# Shaping a minibinder for a Rhizobium response regulator

The starting design is a 64-residue minibinder whose two helices lie against a Rhizobium response regulator with CheY-like receiver, AAA-type ATPase and DNA-binding domains. The target sequence may cover just one domain.

Target: MGKLDRNAITILIVDDELSVRMALRAELEDAAMTVIEARNATEALRELEANMNIEAVLSDIRMPGGFDGVALARLVERRWPFVRILLTSGERAVSDRDLPSGTRYIAKPYESRQVVATIRGMVRGYA

Starting binder: SIEKLKDEIAFYKSNLPTVQAEIDKLEKENGGGPDTQELKDFKATYRLAEELLAIVKAELAAAQ

The two are predicted to dock like this:
Amino acid sequence: MGKLDRNAITILIVDDELSVRMALRAELEDAAMTVIEARNATEALRELEANMNIEAVLSDIRMPGGFDGVALARLVERRWPFVRILLTSGERAVSDRDLPSGTRYIAKPYESRQVVATIRGMVRGYA
Amino acid sequence: SIEKLKDEIAFYKSNLPTVQAEIDKLEKENGGGPDTQELKDFKATYRLAEELLAIVKAELAAAQ
């Protein structure tokens, strides 16, 4: 069986740092996921429009350009209601905002296996 | 649910000016040249948010 199984989860990762995206891609692909990358929220929205098979988004809350990961999640909830969103945060408490339906968060620092397990639970229904 | 719709409208109203400000900044930096991909992406984001705001406003009006 190939690395890109037709039943594989297609995930969009959103982070402005190349080293973070490279590390995440490696871990997610080792878990047999198909990975699409974006550097910021507006690029992520372009990828979502272009790739109807994206099932989940992993995004840092803080991103350059004034349009953050919570804002991205709210647009995604309305436009792509079946896309699951996992937000990562190092400094800001996400509990200060109402999170859209289908959105969860993981505090930094996190283990890669925690991210993989959370994404699988959100997309495939594992709690 | 009416309260949630009002919160959504407030979110779009607070974020649209931020997106517009970035568009204005990028257009100024661009000096009248063809839109860069970054500028195209921000404009598409603005249009999407604007469309969603209109939808949420309509849902609120129908719920009242």
């Amino acid at each position: 069986m190939g690395k890109l199984d037709r039943n594989a989860i297609t995930i969009l990762i959103v982070d402005d740092e190349l080293s973070v995206r490279m590390a995440l891609r490696a871990e997610l692909e080792d878990a047999a996921m198909t990975v699409i990358e974006a550097r910021n929220a507006t690029e992520a929205l372009r990828e979502l429009e272009a790739n109807m098979n994206i099932e989940a988004v992993l995004s840092d809350i803080r991103m350059p350009g004034g349009f953050d990961g919570v804002a991205l999640a709210r647009l995604v909830e309305r436009r792509w209601p079946f896309v699951r969103i996992l937000l990562t945060s190092g400094e800001r408490a996400v509990s200060d905002r109402d999170l859209p339906s289908g959105t969860r968060y993981i505090a930094k620092p996190y283990e890669s296996r925690q991210v993989v397990a959370t994404i699988r639970g959100m997309v495939r229904g594992y709690a | 649910s009416i309260e949630k719709l009002k919160d959504e409208i407030a979110f779009y109203k607070s974020n649209l000016p931020t997106v517009q400000a970035e568009i204005d900044k990028l257009e100024k930096e661009n000096g009248g040249g063809p839109d860069t991909q970054e500028l195209k992406d921000f404009k598409a984001t603005y249009r999407l948010a604007e469309e969603l705001l209109a939808i949420v406003k309509a849902e609120l009006a129908a719920a009242q």

Binder helix 1 rests on the target's G66–F67 loop and on A71, R74 and L75 in the neighboring helix. Binder helix 2 runs from the target's T42, L45 and R46 to R78, R79 and W80.

All structures and binding outcomes here are computed, not measured. Each mutant carries replacements in the binder and is compared with the reference, the best design so far.

## The polar edges

Problem: What does Q37E do in helix 2?

Solution: It is predicted to be harmful. Binder Q37 lies against the target's R46, whereas glutamate finds no lasting partner despite its complementary charge. Binder L48 also loses contact with the target's W80. The starting design remains the reference.

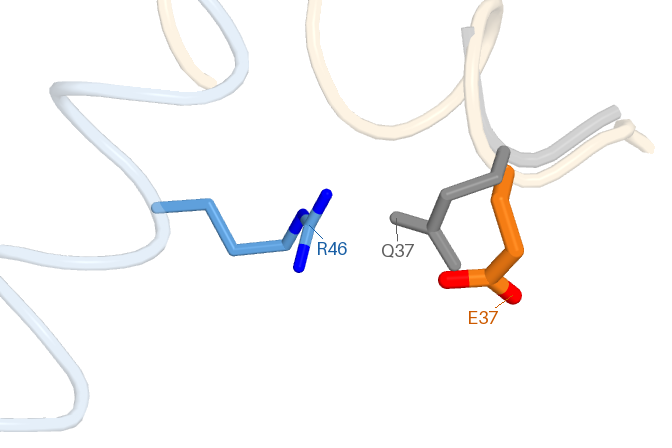
Q37E beside the target's R46, with the old side chain gray, the new one orange and target residues blue. Each close-up shows one of several predicted models, with close polar atoms joined by dashes; some don't hold up in repeat predictions, and the text doesn't count them.

Problem: How do L5Q and D7N fare together in helix 1?

Solution: The mutant is predicted to bind worse and is dropped. Binder L5 grazes the target's R78, and binder D7 sits near the like-charged target D98. Neither new amide holds a contact, although binder K4 gains a salt bridge to the target's E77. These changes do not readily explain the decline.

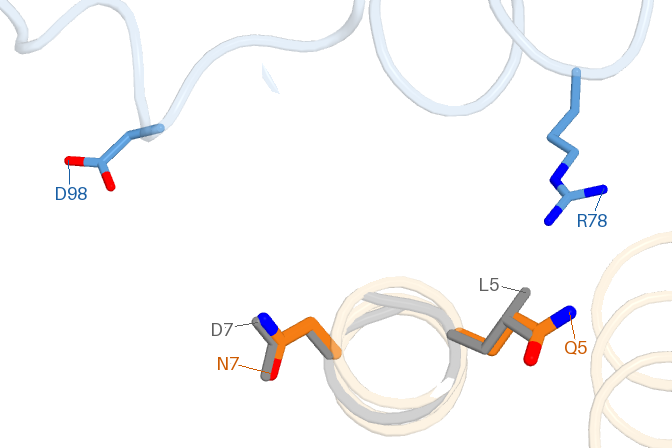
D7N and L5Q with the target's R78 and D98.

## Beside the target's loop

Problem: What follows from F42W and I55T in helix 2?

Solution: The predicted effect is positive, and both enter the reference. Binder F42 contacts the target's T42, while tryptophan's larger ring also reaches the target's F67. Binder position 55 only brushes the target's R78 with either residue. Added aromatic packing is the likelier cause, though neither replacement is tested alone.

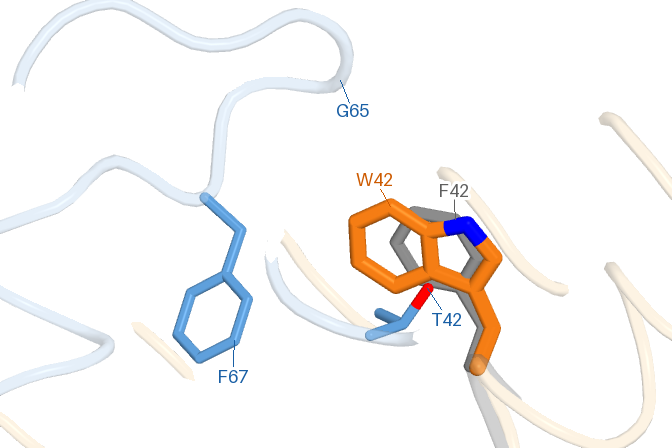
F42W with the target's T42, G65 and F67.

Problem: Does E22Q in helix 1 matter?

Solution: It is predicted to be harmless, and the reference stays. Both side chains just skim the target's G65, so the charge here probably contributes little.

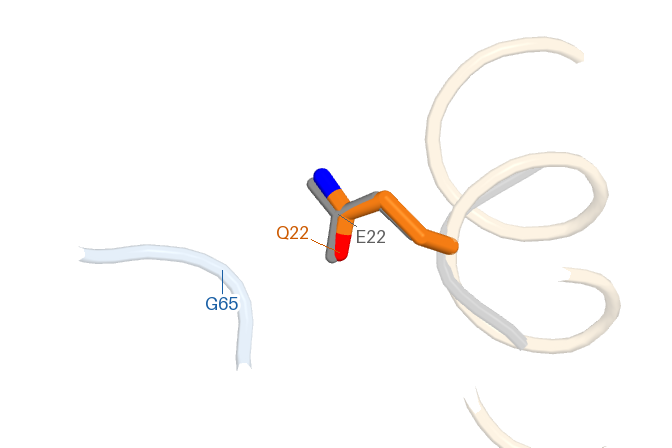
E22Q near the target's G65.

## Facing the target's R74 and R46

Problem: What happens with F11D and E22F in helix 1?

Solution: This mutant is predicted to bind far worse and is set aside. Binder F11 packs against the target's A71 and R74. Aspartate forms a salt bridge with R74 but leaves A71, and binder F22 finds no stable contact. An exposed charge pair may be a poor substitute for a ring covering nonpolar surface, though E22F could share the blame.

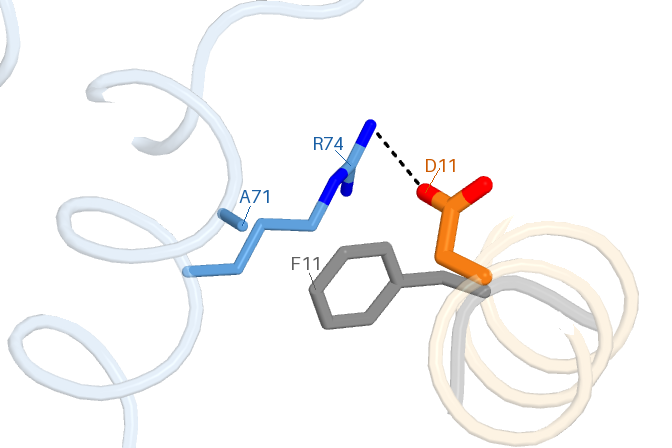
F11D with the target's A71 and R74.

Problem: What about E22D in helix 1 with D41Y in helix 2?

Solution: The predicted effect is strongly negative, so neither is kept. Binder D41 lies against the target's T42 and forms a salt bridge with its R46. Tyrosine removes that charge and adds bulk, which seems more serious than shortening the peripheral binder E22. The mutant's placement is too uncertain to confirm this.

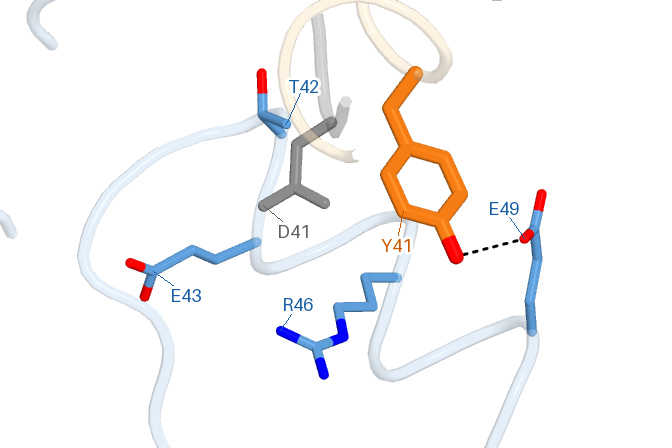
D41Y with the target's T42, E43, R46 and E49.

Problem: How does F11M in helix 1 combine with D41E in helix 2?

Solution: The pair is predicted to be very harmful and is discarded. Binder M11 still contacts the target's A71 and R74, and binder E41 keeps the R46 salt bridge but leaves the target's T42. Binder W42, Q37 and L48 lose the target's F67, R46 and R79, respectively. Meanwhile, binder V19 and A49 meet the target's F67, and binder T45 hydrogen-bonds to its T42. Similar chemistry in different shapes may unsettle the fit, but the two effects cannot be separated.

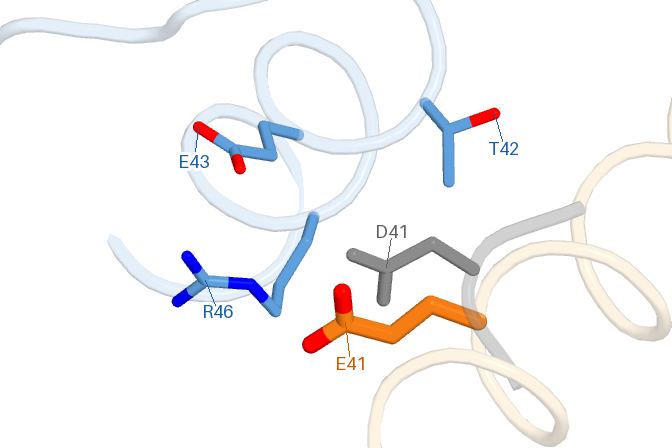
D41E with the target's T42, E43 and R46.

## The nonpolar center and its flanks

Problem: What does N15F do in helix 1?

Solution: It is predicted to be helpful and joins the reference. Binder N15 contacts the target's F67, while phenylalanine spans F67, A71 and L75. Binder F11 also reaches that leucine, although binder T45 loses the target's T42. A hydrophobic ring plausibly suits this nonpolar patch better than a small polar amide.

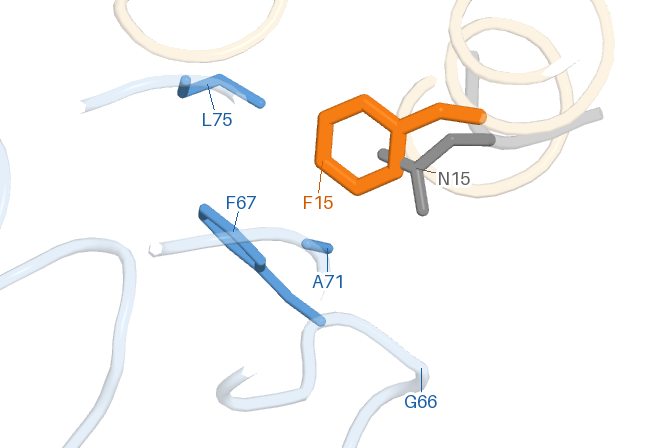
N15F with the target's G66, F67, A71 and L75.

Problem: What does L5Q do alone in helix 1?

Solution: Predicted binding is essentially unchanged, so L5 stays. Either residue makes only glancing contact with the target's R78. This hints that D7N caused the earlier pair's decline, though the reference has since changed.

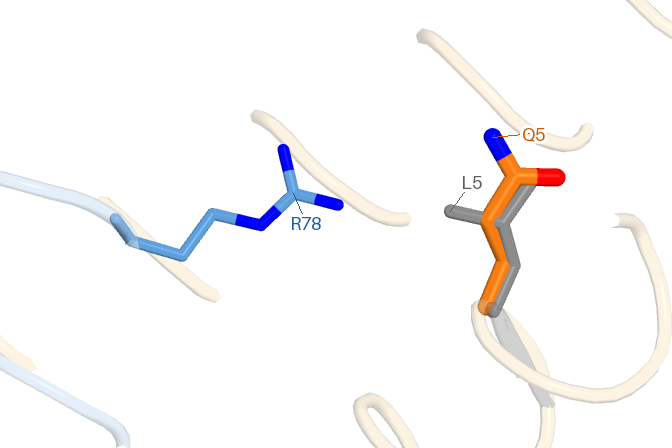
L5Q near the target's R78.

Problem: What comes of W42L and T45W in helix 2?

Solution: The mutant is predicted to bind much worse and is dropped. Binder L42 gives up the target's F67 and hardly reaches its T42. Binder W45 keeps threonine's contacts with the target's L45 and F67 and adds L72 and L75. However, binder F11 and L48 lose that L75, and binder Q37 loses the target's R46. The new ring may crowd its neighbors while the leucine leaves a gap.

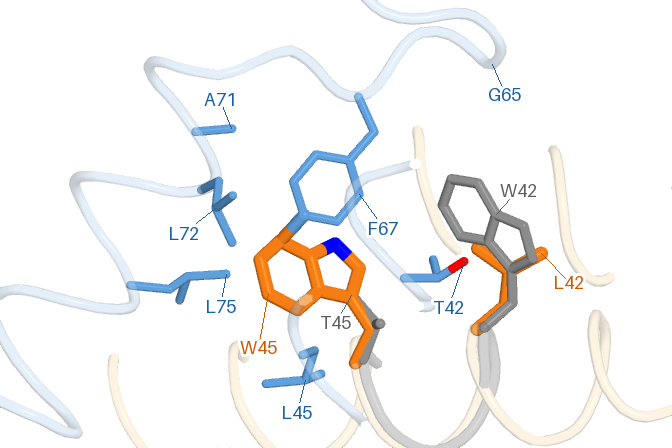
T45W and W42L with the target's T42, L45, G65, F67, A71, L72 and L75.

Problem: How does Q37E in helix 2 fare on the present reference?

Solution: Here it is predicted to be harmless, and Q37 stays. Glutamate again loses contact with the target's R46, but nothing else is lost this time. Its effect apparently depends on the surrounding design.

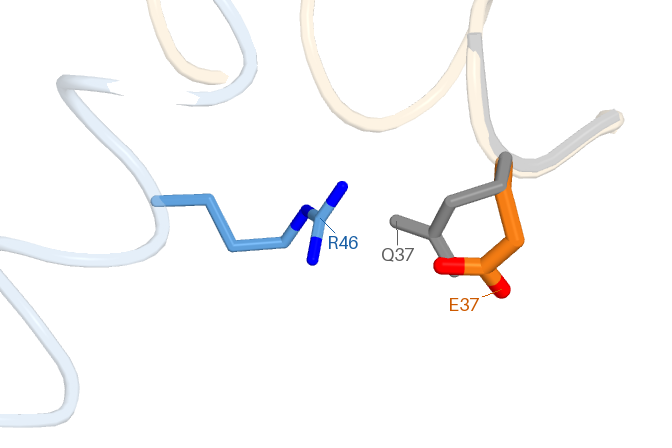
Q37E beside the target's R46.

Problem: What do D7E and T18H do in helix 1?

Solution: The predicted effect is neutral, and neither is adopted. Binder D7 forms a salt bridge with the target's R74 in the reference, which the longer glutamate loses. Binder H18 keeps threonine's packing on the target's G66 and adds a hydrogen bond to its backbone. The changes may cancel, or both may matter little.

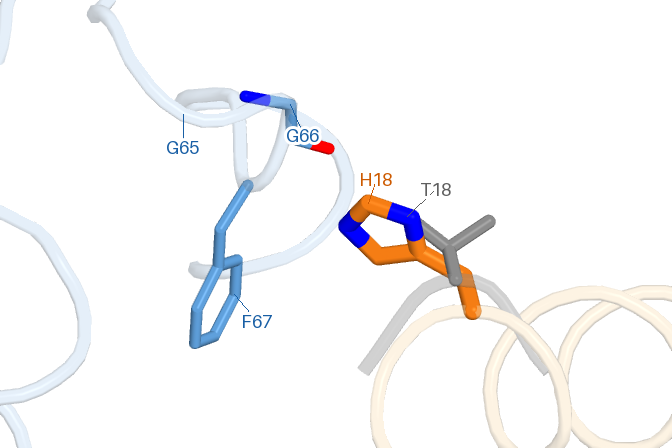
T18H with the target's G65, G66 and F67.

## Along the target's L75 and R78

Problem: What is the effect of E8K in helix 1?

Solution: It is predicted to be severely harmful, and E8 stays. Binder E8 forms a salt bridge with the target's R78, despite lying near its E77. The mutant has no reliable modelled position, but lysine would presumably face repulsion from this arginine-rich helix.

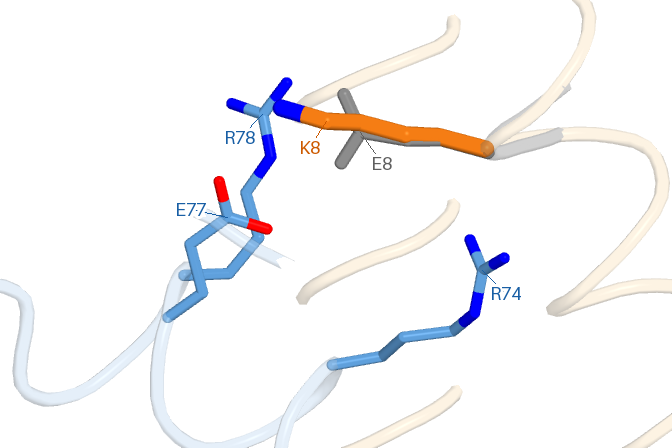
E8K laid onto the reference's pose, with the target's R74, E77 and R78.

Problem: How do Y12Q in helix 1 and L52I in helix 2 fare?

Solution: Together they are predicted to be harmless, leaving the reference in place. Binder Q12 retains little of tyrosine's contact with the target's L75, which binder F11 also loses. Binder I52, like leucine, packs against the target's L75 and R78. Binder E8 moves away from the target's E77 and switches its salt bridge from R78 to R74, suggesting that either arginine can serve.

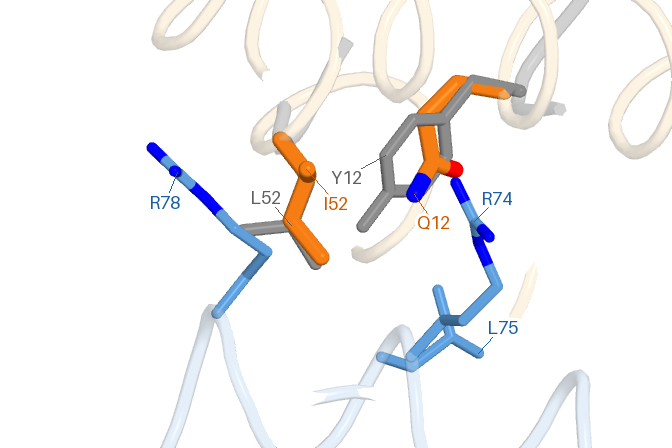
L52I and Y12Q with the target's R74, L75 and R78.

Problem: What results from T45M and E59D in helix 2?

Solution: The predicted effect is negative, so neither is kept. Binder D59 preserves the salt bridge with the target's R78. Binder M45 adds the target's T42 and L75 to threonine's contacts, yet binder F11 and L48 lose that L75 and binder Q37 loses the target's R46. The same losses accompany T45W, which suggests crowding, though neither replacement at 45 is tested alone.

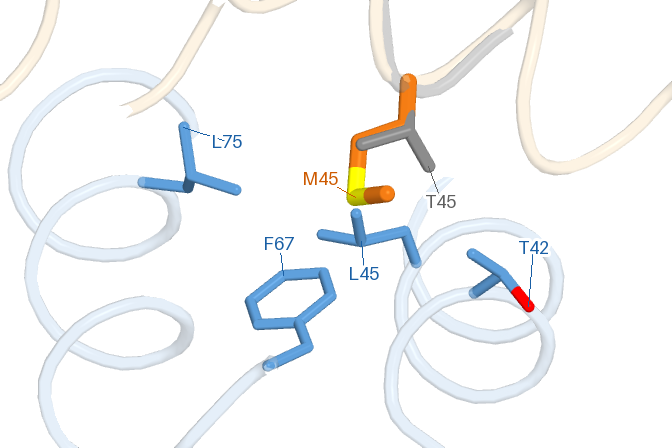
T45M with the target's T42, L45, F67 and L75.

Problem: What about E22N in helix 1 with L48M in helix 2?

Solution: The mutant is predicted to bind about as well as the reference, which stands. Binder N22 moves into closer contact with the target's G65 and hydrogen-bonds to its backbone. Binder M48 keeps the target's L45 and R79 but trades L75 for E49 and W80. This site seems to accept either hydrophobic side chain.

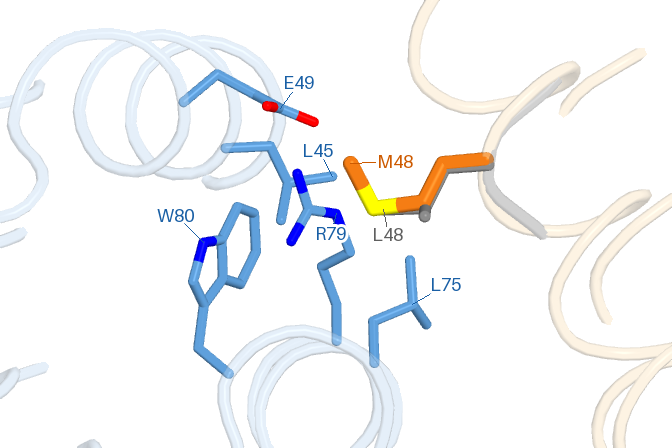
L48M with the target's L45, E49, L75, R79 and W80.

Problem: What does Y12I do in helix 1?

Solution: It is predicted to make little difference and is not adopted. Binder I12 loses tyrosine's contact with the target's L75, as does binder L48, while binder L52 gains the target's R79. Together with Y12Q, this suggests that the tyrosine ring is dispensable.

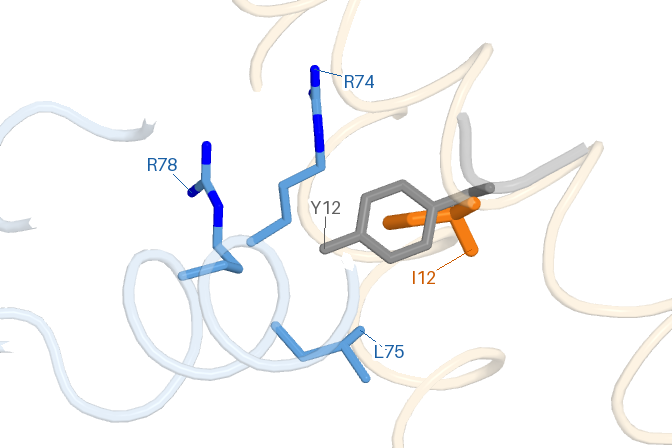
Y12I with the target's R74, L75 and R78.

## What this target wants

The best design carries N15F, F42W and I55T. It has a confidently modelled interface and is predicted to bind far better than the start.

Final binder: SIEKLKDEIAFYKSFLPTVQAEIDKLEKENGGGPDTQELKDWKATYRLAEELLATVKAELAAAQ

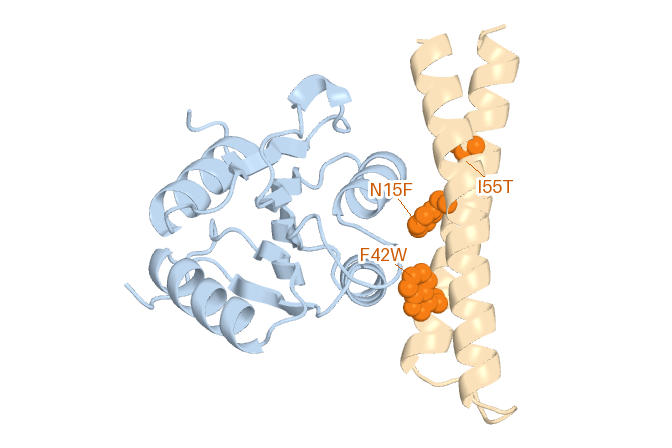
The final complex, with the target pale blue, the binder pale orange and side chains that differ from the start as orange spheres.

The predictions favor aromatic binder residues over the target's F67, A71 and L75, most clearly F15 and probably F11 and W42. They also favor compact T45, with hydrophobic side chains at binder positions 48 and 52. Around this center they favor acids facing the target's arginines: binder E8 near R78 or R74 and, less certainly, D41 at R46. Binder position 59 keeps its salt bridge to the target's R78 with either acid, but its importance is untested.

Binder positions 5, 12 and 22 appear more tolerant, and new hydrogen bonds to the target's loop bring no net predicted gain. The predictions argue against a positive charge at binder position 8 and, on evidence from paired replacements, against enlarging 41 or 45 or removing the rings at 11 and 42.